# Refining a nanobody against a CheW-like domain

On the target, a CheW-like domain-containing protein from a Poribacteria bacterium, the nanobody covered a surface of largely hydrophobic strands, the end of a helix and several loops, some carrying aspartates. All structures and binding effects described here came from computation rather than measurement.

Target sequence: MSRRETFLCFSIDDNLLAIPIGSAVKVTRMMAFSPIDSDVEGVMGVVNLHGRTAYLLDISPKLGLPPRDPSPDKIVVFLEEDGVLVGVIADDLKGIFEAEAVDGMAPLSNLIEAFIPGDDMIALLNPKAITGMVKP

Starting nanobody: QVQLQESGGGLVQPGGSLRLSCAASGSISNFVNMGWYRQAPGKQRELVAAIVIDRYTFYADSVKGRFTISRDNAKNTVYLQMNSLKPEDTAVYYCTAREKGESGSYWGQGTQVTVSS

Co-folded model of the target and the binder:
Amino acid sequence: MSRRETFLCFSIDDNLLAIPIGSAVKVTRMMAFSPIDSDVEGVMGVVNLHGRTAYLLDISPKLGLPPRDPSPDKIVVFLEEDGVLVGVIADDLKGIFEAEAVDGMAPLSNLIEAFIPGDDMIALLNPKAITGMVKP
Amino acid sequence: QVQLQESGGGLVQPGGSLRLSCAASGSISNFVNMGWYRQAPGKQRELVAAIVIDRYTFYADSVKGRFTISRDNAKNTVYLQMNSLKPEDTAVYYCTAREKGESGSYWGQGTQVTVSS
């Protein structure tokens, strides 16, 4: 049975990515962050989002894309799963839309769980896998 | 301007194989998403297989284990290897590709695949 869902779309290195709107908290411009040393690829540091602490993540290398430079022209897509708030650095916000995702896939990365077909061919990210990057 | 051209379609018996090719013509740049859709008479166009973010492959449930999508970046060509073909695979197969930095996708004109005794 197909189900239509609402997604937030953004881009990294001109690749279109989405998360379910229910996982999205906020999108901001790049903000100052406190760098941390981490053994986990992509963990850049921590930011304060209106009194909440969030890990700042660059997921690009795990997707096979070039690392994002945390310059002021970047955006941060904040998402939350299981009480864990993270910010994902990205290039551009593309908007909110409704679509049906195609489930019948075996992705090569646990960060991508589905595909949204159409003219734009958008990869659907797995929010639980993203927040899972910062679990001990 | 990029144009996509499918080839390799034809008539094949059930259980047979075909390999579709989709080549870009004209000036081209880096494609980030490529895929195959099909449309049978009286049915809506449906996804068959896709490569997104230049590496993640997706397949419709009806073709998993039988079809394989691949690409050759040096030739700007995407392929669909179709094995164990069934009559229900009969359709016009369309190639699509999204160029990096572009909105929307290019579409080919289609190639007919007919699976019949």
């Amino acid at each position: 049975m197909s189900r239509r869902e609402t997604f937030l779309c953004f881009s990294i290195d001109d690749n279109l990515l989405a998360i379910p709107i229910g996982s999205a908290v906020k999108v901001t411009r790049m903000m100052a962050f406190s760098p941390i040393d981490s053994d986990v690829e992509g963990v850049m540091g921590v930011v304060n989002l209106h009194g909440r602490t969030a890990y700042l993540l660059d997921i690009s290398p795990k997707l096979g894309l070039p690392p994002r430079d945390p310059s002021p022209d970047k955006i941060v897509v904040f998402l939350e799963e299981d009480g864990v708030l993270v910010g994902v650095i990205a290039d551009d916000l593309k908007g909110i839309f409704e679509a049906e995702a195609v489930d019948g896939m075996a992705p090569l990365s646990n960060l991508i769980e589905a595909f949204i077909p159409g003219d734009d061919m958008i990869a659907l990210l797995n929010p639980k896998a993203i927040t899972g990057m910062v679990k001990p | 301007q990029v144009q996509l051209q499918e080839s390799g379609g034809g008539l094949v018996q059930p259980g047979g194989s075909l390999r579709l090719s989709c080549a870009a013509s004209g000036s081209i740049s880096n494609f980030v998403n490529m895929g195959w859709y099909r449309q049978a008479p009286g049915k809506q166009r449906e996804l068959v297989a896709a490569i997104v973010i230049d590496r993640y492959t997706f397949y419709a449930d009806s073709v998993k284990g039988r079809f394989t999508i691949s690409r050759d970046n040096a030739k700007n060509t995407v392929y669909l290897q179709m094995n164990s073909l069934k009559p229900e695979d009969t359709a016009v197969y369309y190639c699509t590709a999204r160029e990096k930095g572009e909105s929307g996708s290019y579409w080919g004109q289609g190639t007919q695949v007919t699976v019949s005794s």

Every swap was made in the binder, on the best design so far, called the current lead. Residues are numbered sequentially along each chain, not by an antibody scheme.

## 1. Phenylalanine 58 to histidine

Phe58, in the binder's CDR2 loop, rested against target Met105, Ile112, Ala114 and Phe115. The swap to histidine was likely a setback. No reliable binding pose emerged, but the smaller, more polar ring may have suited this hydrophobic patch less well in the starting design.

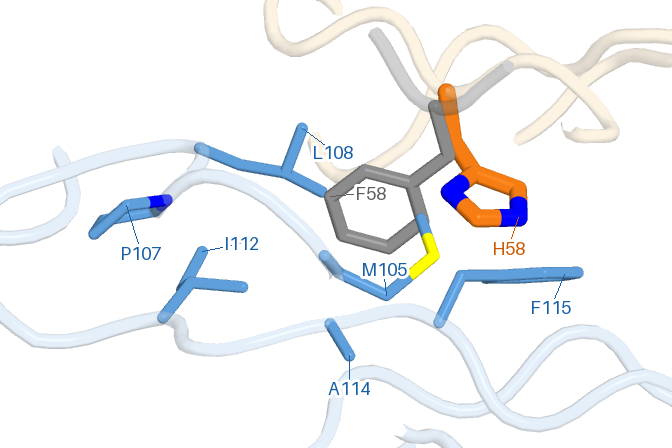
Phenylalanine 58 (gray) to histidine (orange), with target residues including Met105, Ile112 and Phe115 in blue. In every panel, a dashed line is a polar contact in that particular model; the discussion ignores those that don't recur across predictions.

## 2. Arginine 98 to tyrosine

In CDR3, Arg98 hydrogen-bonded to the target's Asp14 backbone and touched its Leu16 and Asp120. Carrying tyrosine, the binder was predicted to attach far less firmly. It could not be placed with confidence. A rigid, neutral ring was plausibly a poor substitute for a flexible, positive side chain among aspartates.

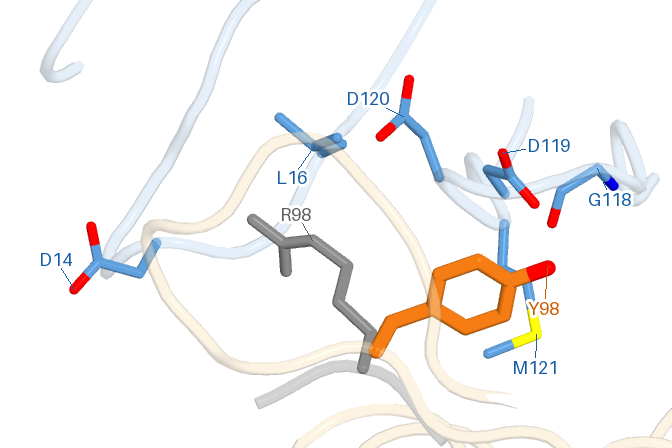
Arginine 98 to tyrosine, laid onto the earlier pose near target Asp14, Leu16 and Asp120.

## 3. Tyrosine 59 to arginine

Tyr59 of CDR2 only grazed target Gly104 and Met105. Simulations of the complex predicted that the arginine variant would bind far less favorably than the current lead. Its pose was uncertain, and such faint original contacts did not explain the loss. Perhaps the tyrosine supported the nanobody's own structure.

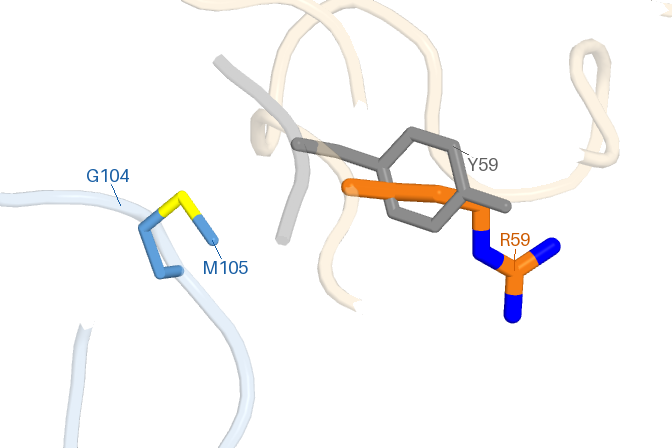
Tyrosine 59 to arginine, beside target Gly104 and Met105.

## 4. Methionine 34 to threonine

Met34, in CDR1, scarcely reached target Met121. Threonine was likely an improvement, and this variant became the current lead.

Thr34 stayed equally peripheral, but other contacts shifted. Binder Val32 met target Asn15, and the binder's Gly101 backbone and Ser105 hydrogen-bonded to target Asp14 and Asp120, respectively. Binder Lys100 stopped packing against target Asp13, while the backbones of binder Gly104 and Ser105 lost bonds to target Asp120 and Asp119. The benefit was probably indirect, through resettled loops.

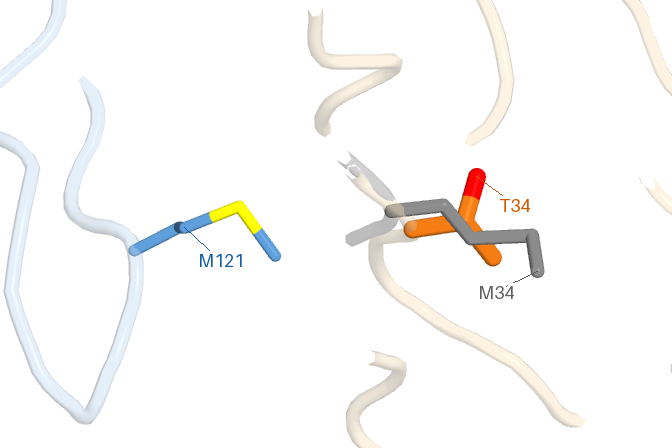
Methionine 34 to threonine, near target Met121.

## 5. Aspartate 54 to glutamate

Asp54 in CDR2 had no lasting contact with the target. Carrying glutamate, the binder was expected to attach about as firmly, and the current lead stood. Glu54 found no steady partner either, which probably explained why lengthening the acid mattered little here.

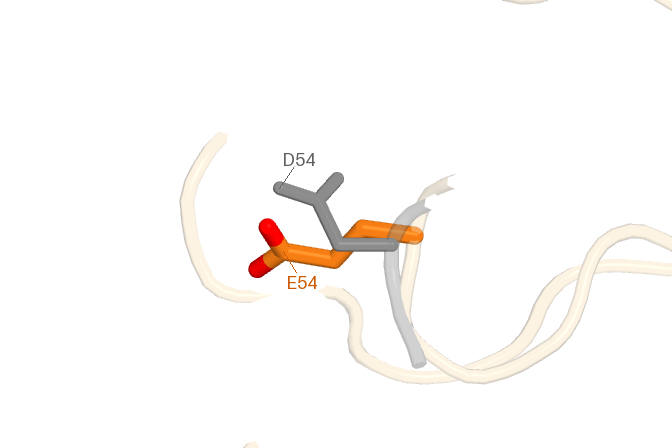
Aspartate 54 to glutamate, with no target residue close enough to draw.

## 6. Aspartate 54 to glutamate, tyrosine 56 to phenylalanine, phenylalanine 58 to histidine

Within CDR2, Asp54 was unengaged and Phe58 covered its hydrophobic patch. Tyr56 hydrogen-bonded to the target's Leu63 backbone and lay against its Leu63, Leu108, Ser109 and Ile112. In simulations, this variant was predicted to bind less favorably than the current lead.

Glu54 remained unengaged, Phe56 kept the packing without the hydrogen bond, and His58 lost target Ile112 and Ala114. Binder Ser105 also lost its bond to target Asp120. Either ring swap could have contributed.

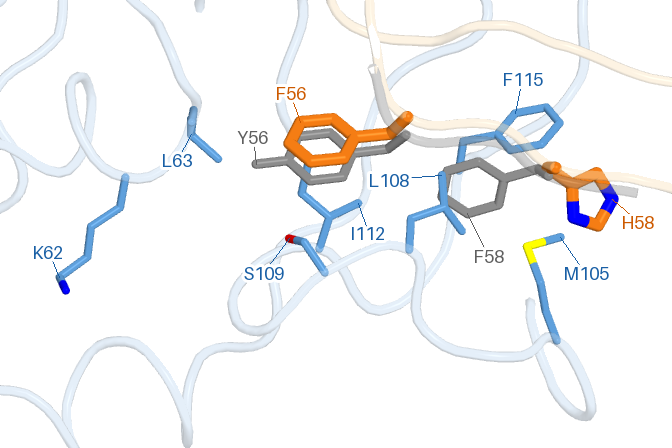
Tyrosine 56 to phenylalanine and phenylalanine 58 to histidine, near target Leu63, Met105, Ile112 and Phe115.

## 7. Phenylalanine 58 to histidine

In the current lead, now containing Thr34, Phe58 still touched target Met105, Ile112, Ala114 and Phe115. Histidine alone was again a likely setback. It retained only Met105 and Phe115, suggesting that reduced hydrophobic coverage was costly when the rest of CDR2 was unchanged.

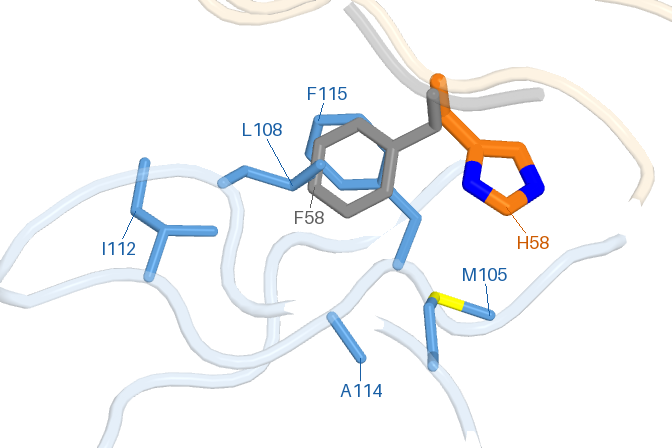
Phenylalanine 58 to histidine, among target Met105, Ile112, Ala114 and Phe115.

## 8. Isoleucine 53 to valine

Ile53 of CDR2 nestled against target Asn15 and Leu65. With valine, the binder was predicted to attach far less firmly. Val53 kept target Leu65, lost Asn15 and picked up Leu63 and Ile112. The shorter side chain may have let the loop settle differently, at the expense of the Asn15 contact.

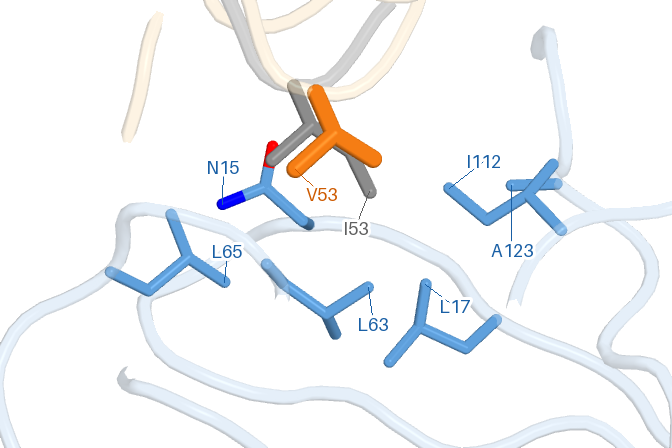
Isoleucine 53 to valine, near target Asn15, Leu63, Leu65 and Ile112.

## 9. Tyrosine 56 to phenylalanine

Binder Tyr56 both packed against the target and hydrogen-bonded to its Leu63 backbone. In the modelled complex, the phenylalanine variant was predicted to bind less favorably than the current lead.

Phe56 lost that bond and contact with target Leu108. Elsewhere, binder Asn33, Leu47 and Arg98 gained contacts, while binder Gly101 and Ser105 lost hydrogen bonds. The hydroxyl probably mattered because backbone groups at a helix end are often free to take a partner.

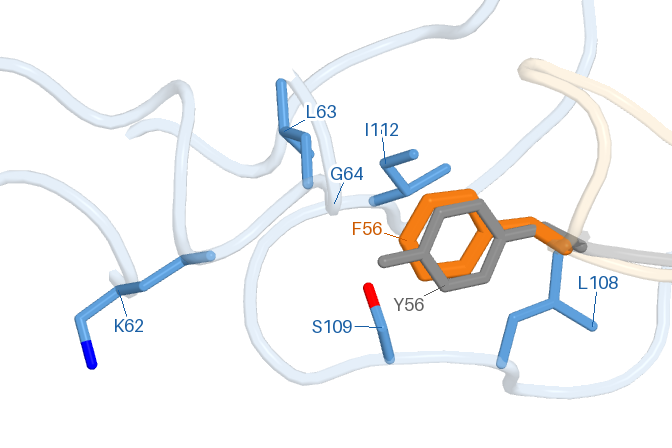
Tyrosine 56 to phenylalanine, beside target Leu63, Leu108, Ser109 and Ile112.

## 10. Isoleucine 53 to valine, aspartate 54 to glutamate, phenylalanine 58 to histidine

In the binder, Ile53 touched target Asn15 and Leu65, Asp54 had no steady partner, and Phe58 covered the patch around target Phe115. Together, the swaps were likely a large improvement, and all three joined Thr34 in the current lead.

Val53 touched target Asn15, Leu65 and Ile112. Glu54 now hydrogen-bonded to target Asn15 and packed against it and Leu65, despite the like charge of target Asp13 nearby. His58 again held only target Met105 and Phe115. Binder Asn33, Val52 and Trp107 gained contacts with target Asp120, Met121 and Asp119, respectively, while binder Ser105 lost its bond to Asp120.

Singly, on the same lead, these swaps had been predicted to be very harmful, neutral and harmful. They apparently depended on one another, perhaps by reseating CDR2, so none could take the credit alone.

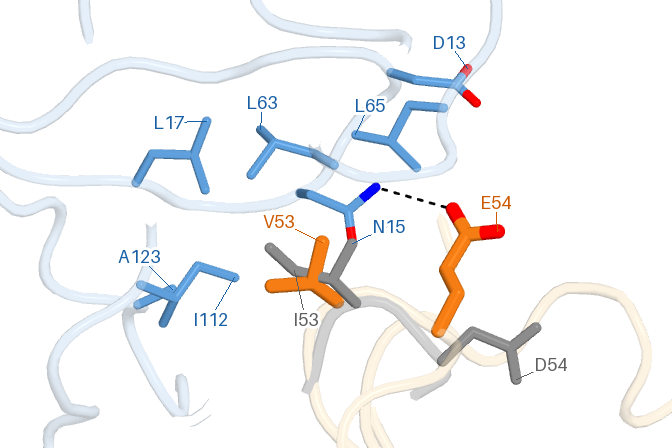
Isoleucine 53 to valine and aspartate 54 to glutamate, near target Asp13, Asn15, Leu65 and Ile112.

## 11. Arginine 55 to glycine

Arg55 in CDR2 leaned on target Gly64 and hydrogen-bonded to its backbone. Carrying glycine, the binder was expected to hold far less firmly. No dependable pose was found. Removing the side chain probably cost an anchor and loosened the loop.

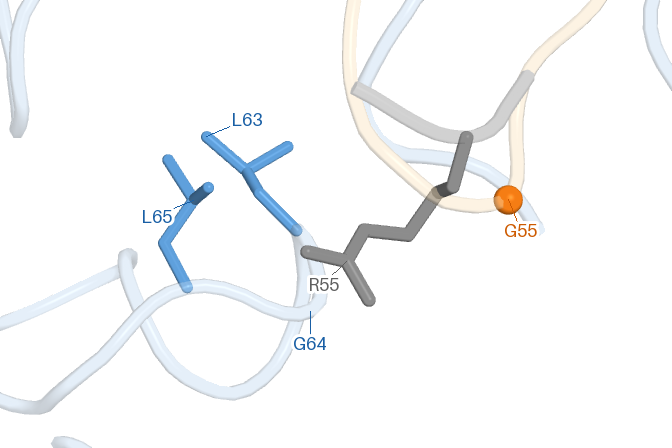
Arginine 55 to glycine, beside target Leu63, Gly64 and Leu65.

## 12. Arginine 55 to lysine, threonine 57 to serine, arginine 98 to tyrosine

Binder Arg55 and Arg98 bonded to the target backbone at Gly64 and Asp14, respectively, while Thr57 in CDR2 merely brushed target Leu108. This variant's computed binding was far less favorable than the current lead's. Its placement was unresolved. Tyr98 was a plausible cause given variant 2, though the other swaps were never tested alone.

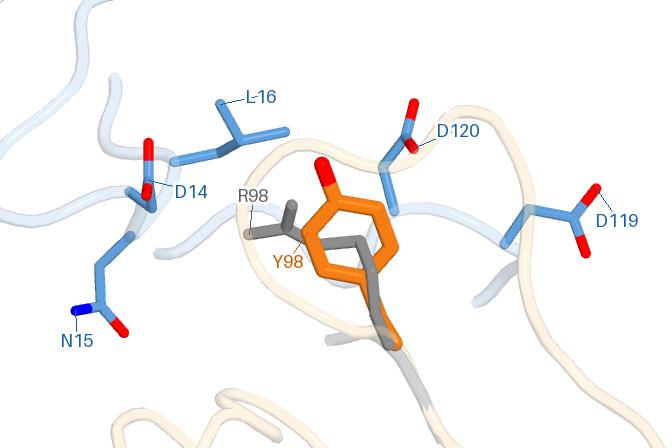
Arginine 98 to tyrosine, superimposed on the earlier pose near target Asp14, Leu16 and Asp120.

## 13. Asparagine 33 to serine

Asn33 of CDR1 hydrogen-bonded to the target's Asp120 backbone and touched its Met121. With serine, the binder was predicted to attach far less firmly.

Ser33 kept the Met121 contact but lost the bond, probably for lack of reach. Binder Val32 gained target Asp14, but binder Val52 left target Met121, and binder Glu54 and Ser105 lost hydrogen bonds, suggesting a disturbance across the loops.

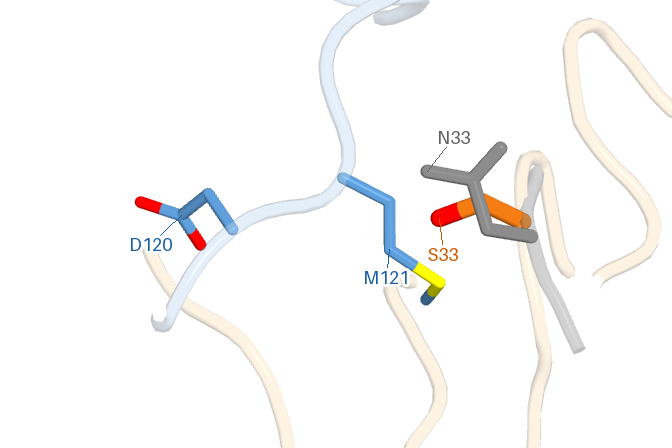
Asparagine 33 to serine, beside target Asp120 and Met121.

## 14. Glutamate 54 to aspartate, tyrosine 56 to phenylalanine, glycine 101 to valine

Each original residue made hydrogen bonds: Glu54 to target Asn15, Tyr56 to the target backbone at Lys62 and Leu63, and the backbone of Gly101, in CDR3, to target Asp14. In simulations, the variant was predicted to bind far less favorably than the current lead. Without a trustworthy pose, the shorter acid, missing hydroxyl and stiffer loop all remained possible causes.

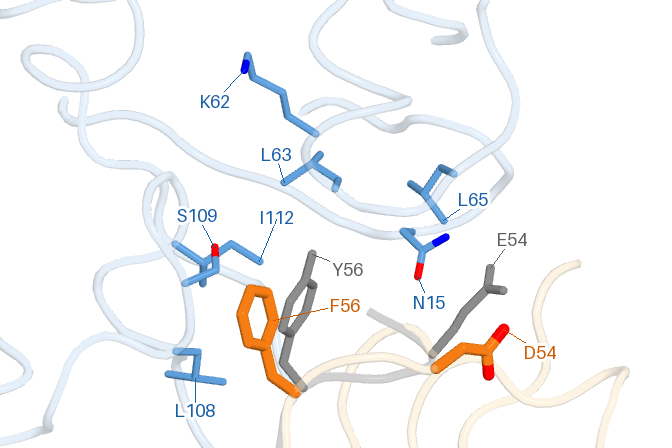
Tyrosine 56 to phenylalanine and glutamate 54 to aspartate, laid onto the earlier pose near target Asn15, Lys62 and Leu63.

## 15. Glutamate 99 to alanine

Glu99 in CDR3 made no persistent target contact. Alanine was likely an improvement, and it was kept. Ala99 made none either, although binder Val32 gained contact with target Asp14. The contacts explained little, but removing a negative charge may have eased repulsion from the target's acidic loops.

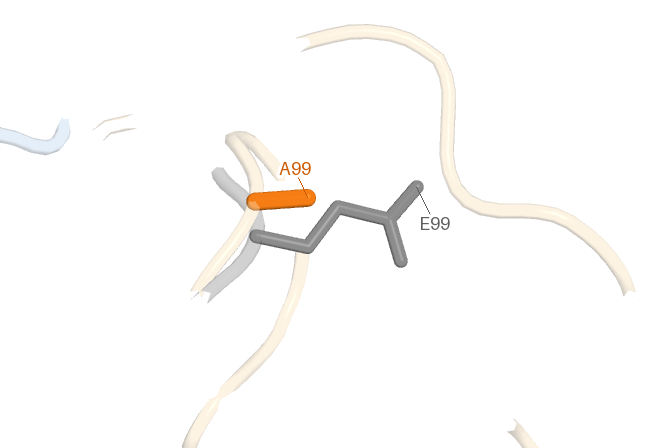
Glutamate 99 to alanine, with no target residue near enough to show.

## The final design

Variant 15 was the best overall, with a confidently modelled interface and far better predicted binding than the start. It carried methionine 34 to threonine, isoleucine 53 to valine, aspartate 54 to glutamate, phenylalanine 58 to histidine and glutamate 99 to alanine.

Final nanobody: QVQLQESGGGLVQPGGSLRLSCAASGSISNFVNTGWYRQAPGKQRELVAAIVVERYTHYADSVKGRFTISRDNAKNTVYLQMNSLKPEDTAVYYCTARAKGESGSYWGQGTQVTVSS

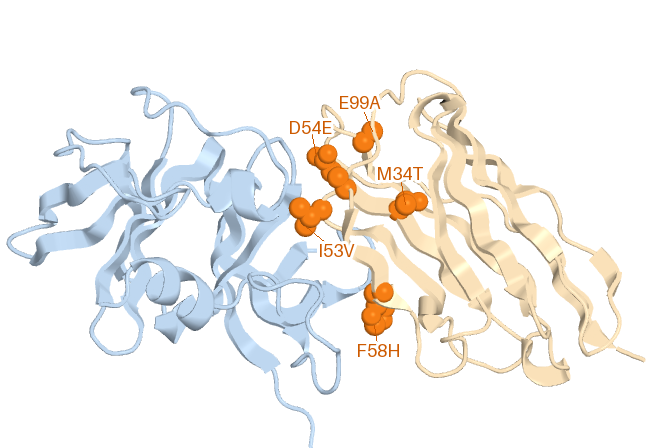
The final complex, with the target pale blue, the binder pale orange and the swapped side chains as orange spheres.

## What this target wanted

The predictions favored a hydrophobic center, with binder Leu47, Ala50 and Val52 over target Phe115 and Met121, surrounded by side chains that hydrogen-bonded to the target's backbone. These included asparagine at binder position 33, arginines at 55 and 98, and tyrosine at 56. Binder Lys100 added a salt bridge to target Asp13.

They also favored the binder's compact Val53, longer acidic Glu54 and polar aromatic His58, but only as a set. Away from direct contact, they preferred a smaller threonine at 34 and a neutral alanine at 99.

The swaps to avoid, by these predictions, were shortening Asn33, removing the Tyr56 hydroxyl, trading Arg55 for glycine or Arg98 for tyrosine, putting arginine at 59, and introducing Val53 or His58 alone.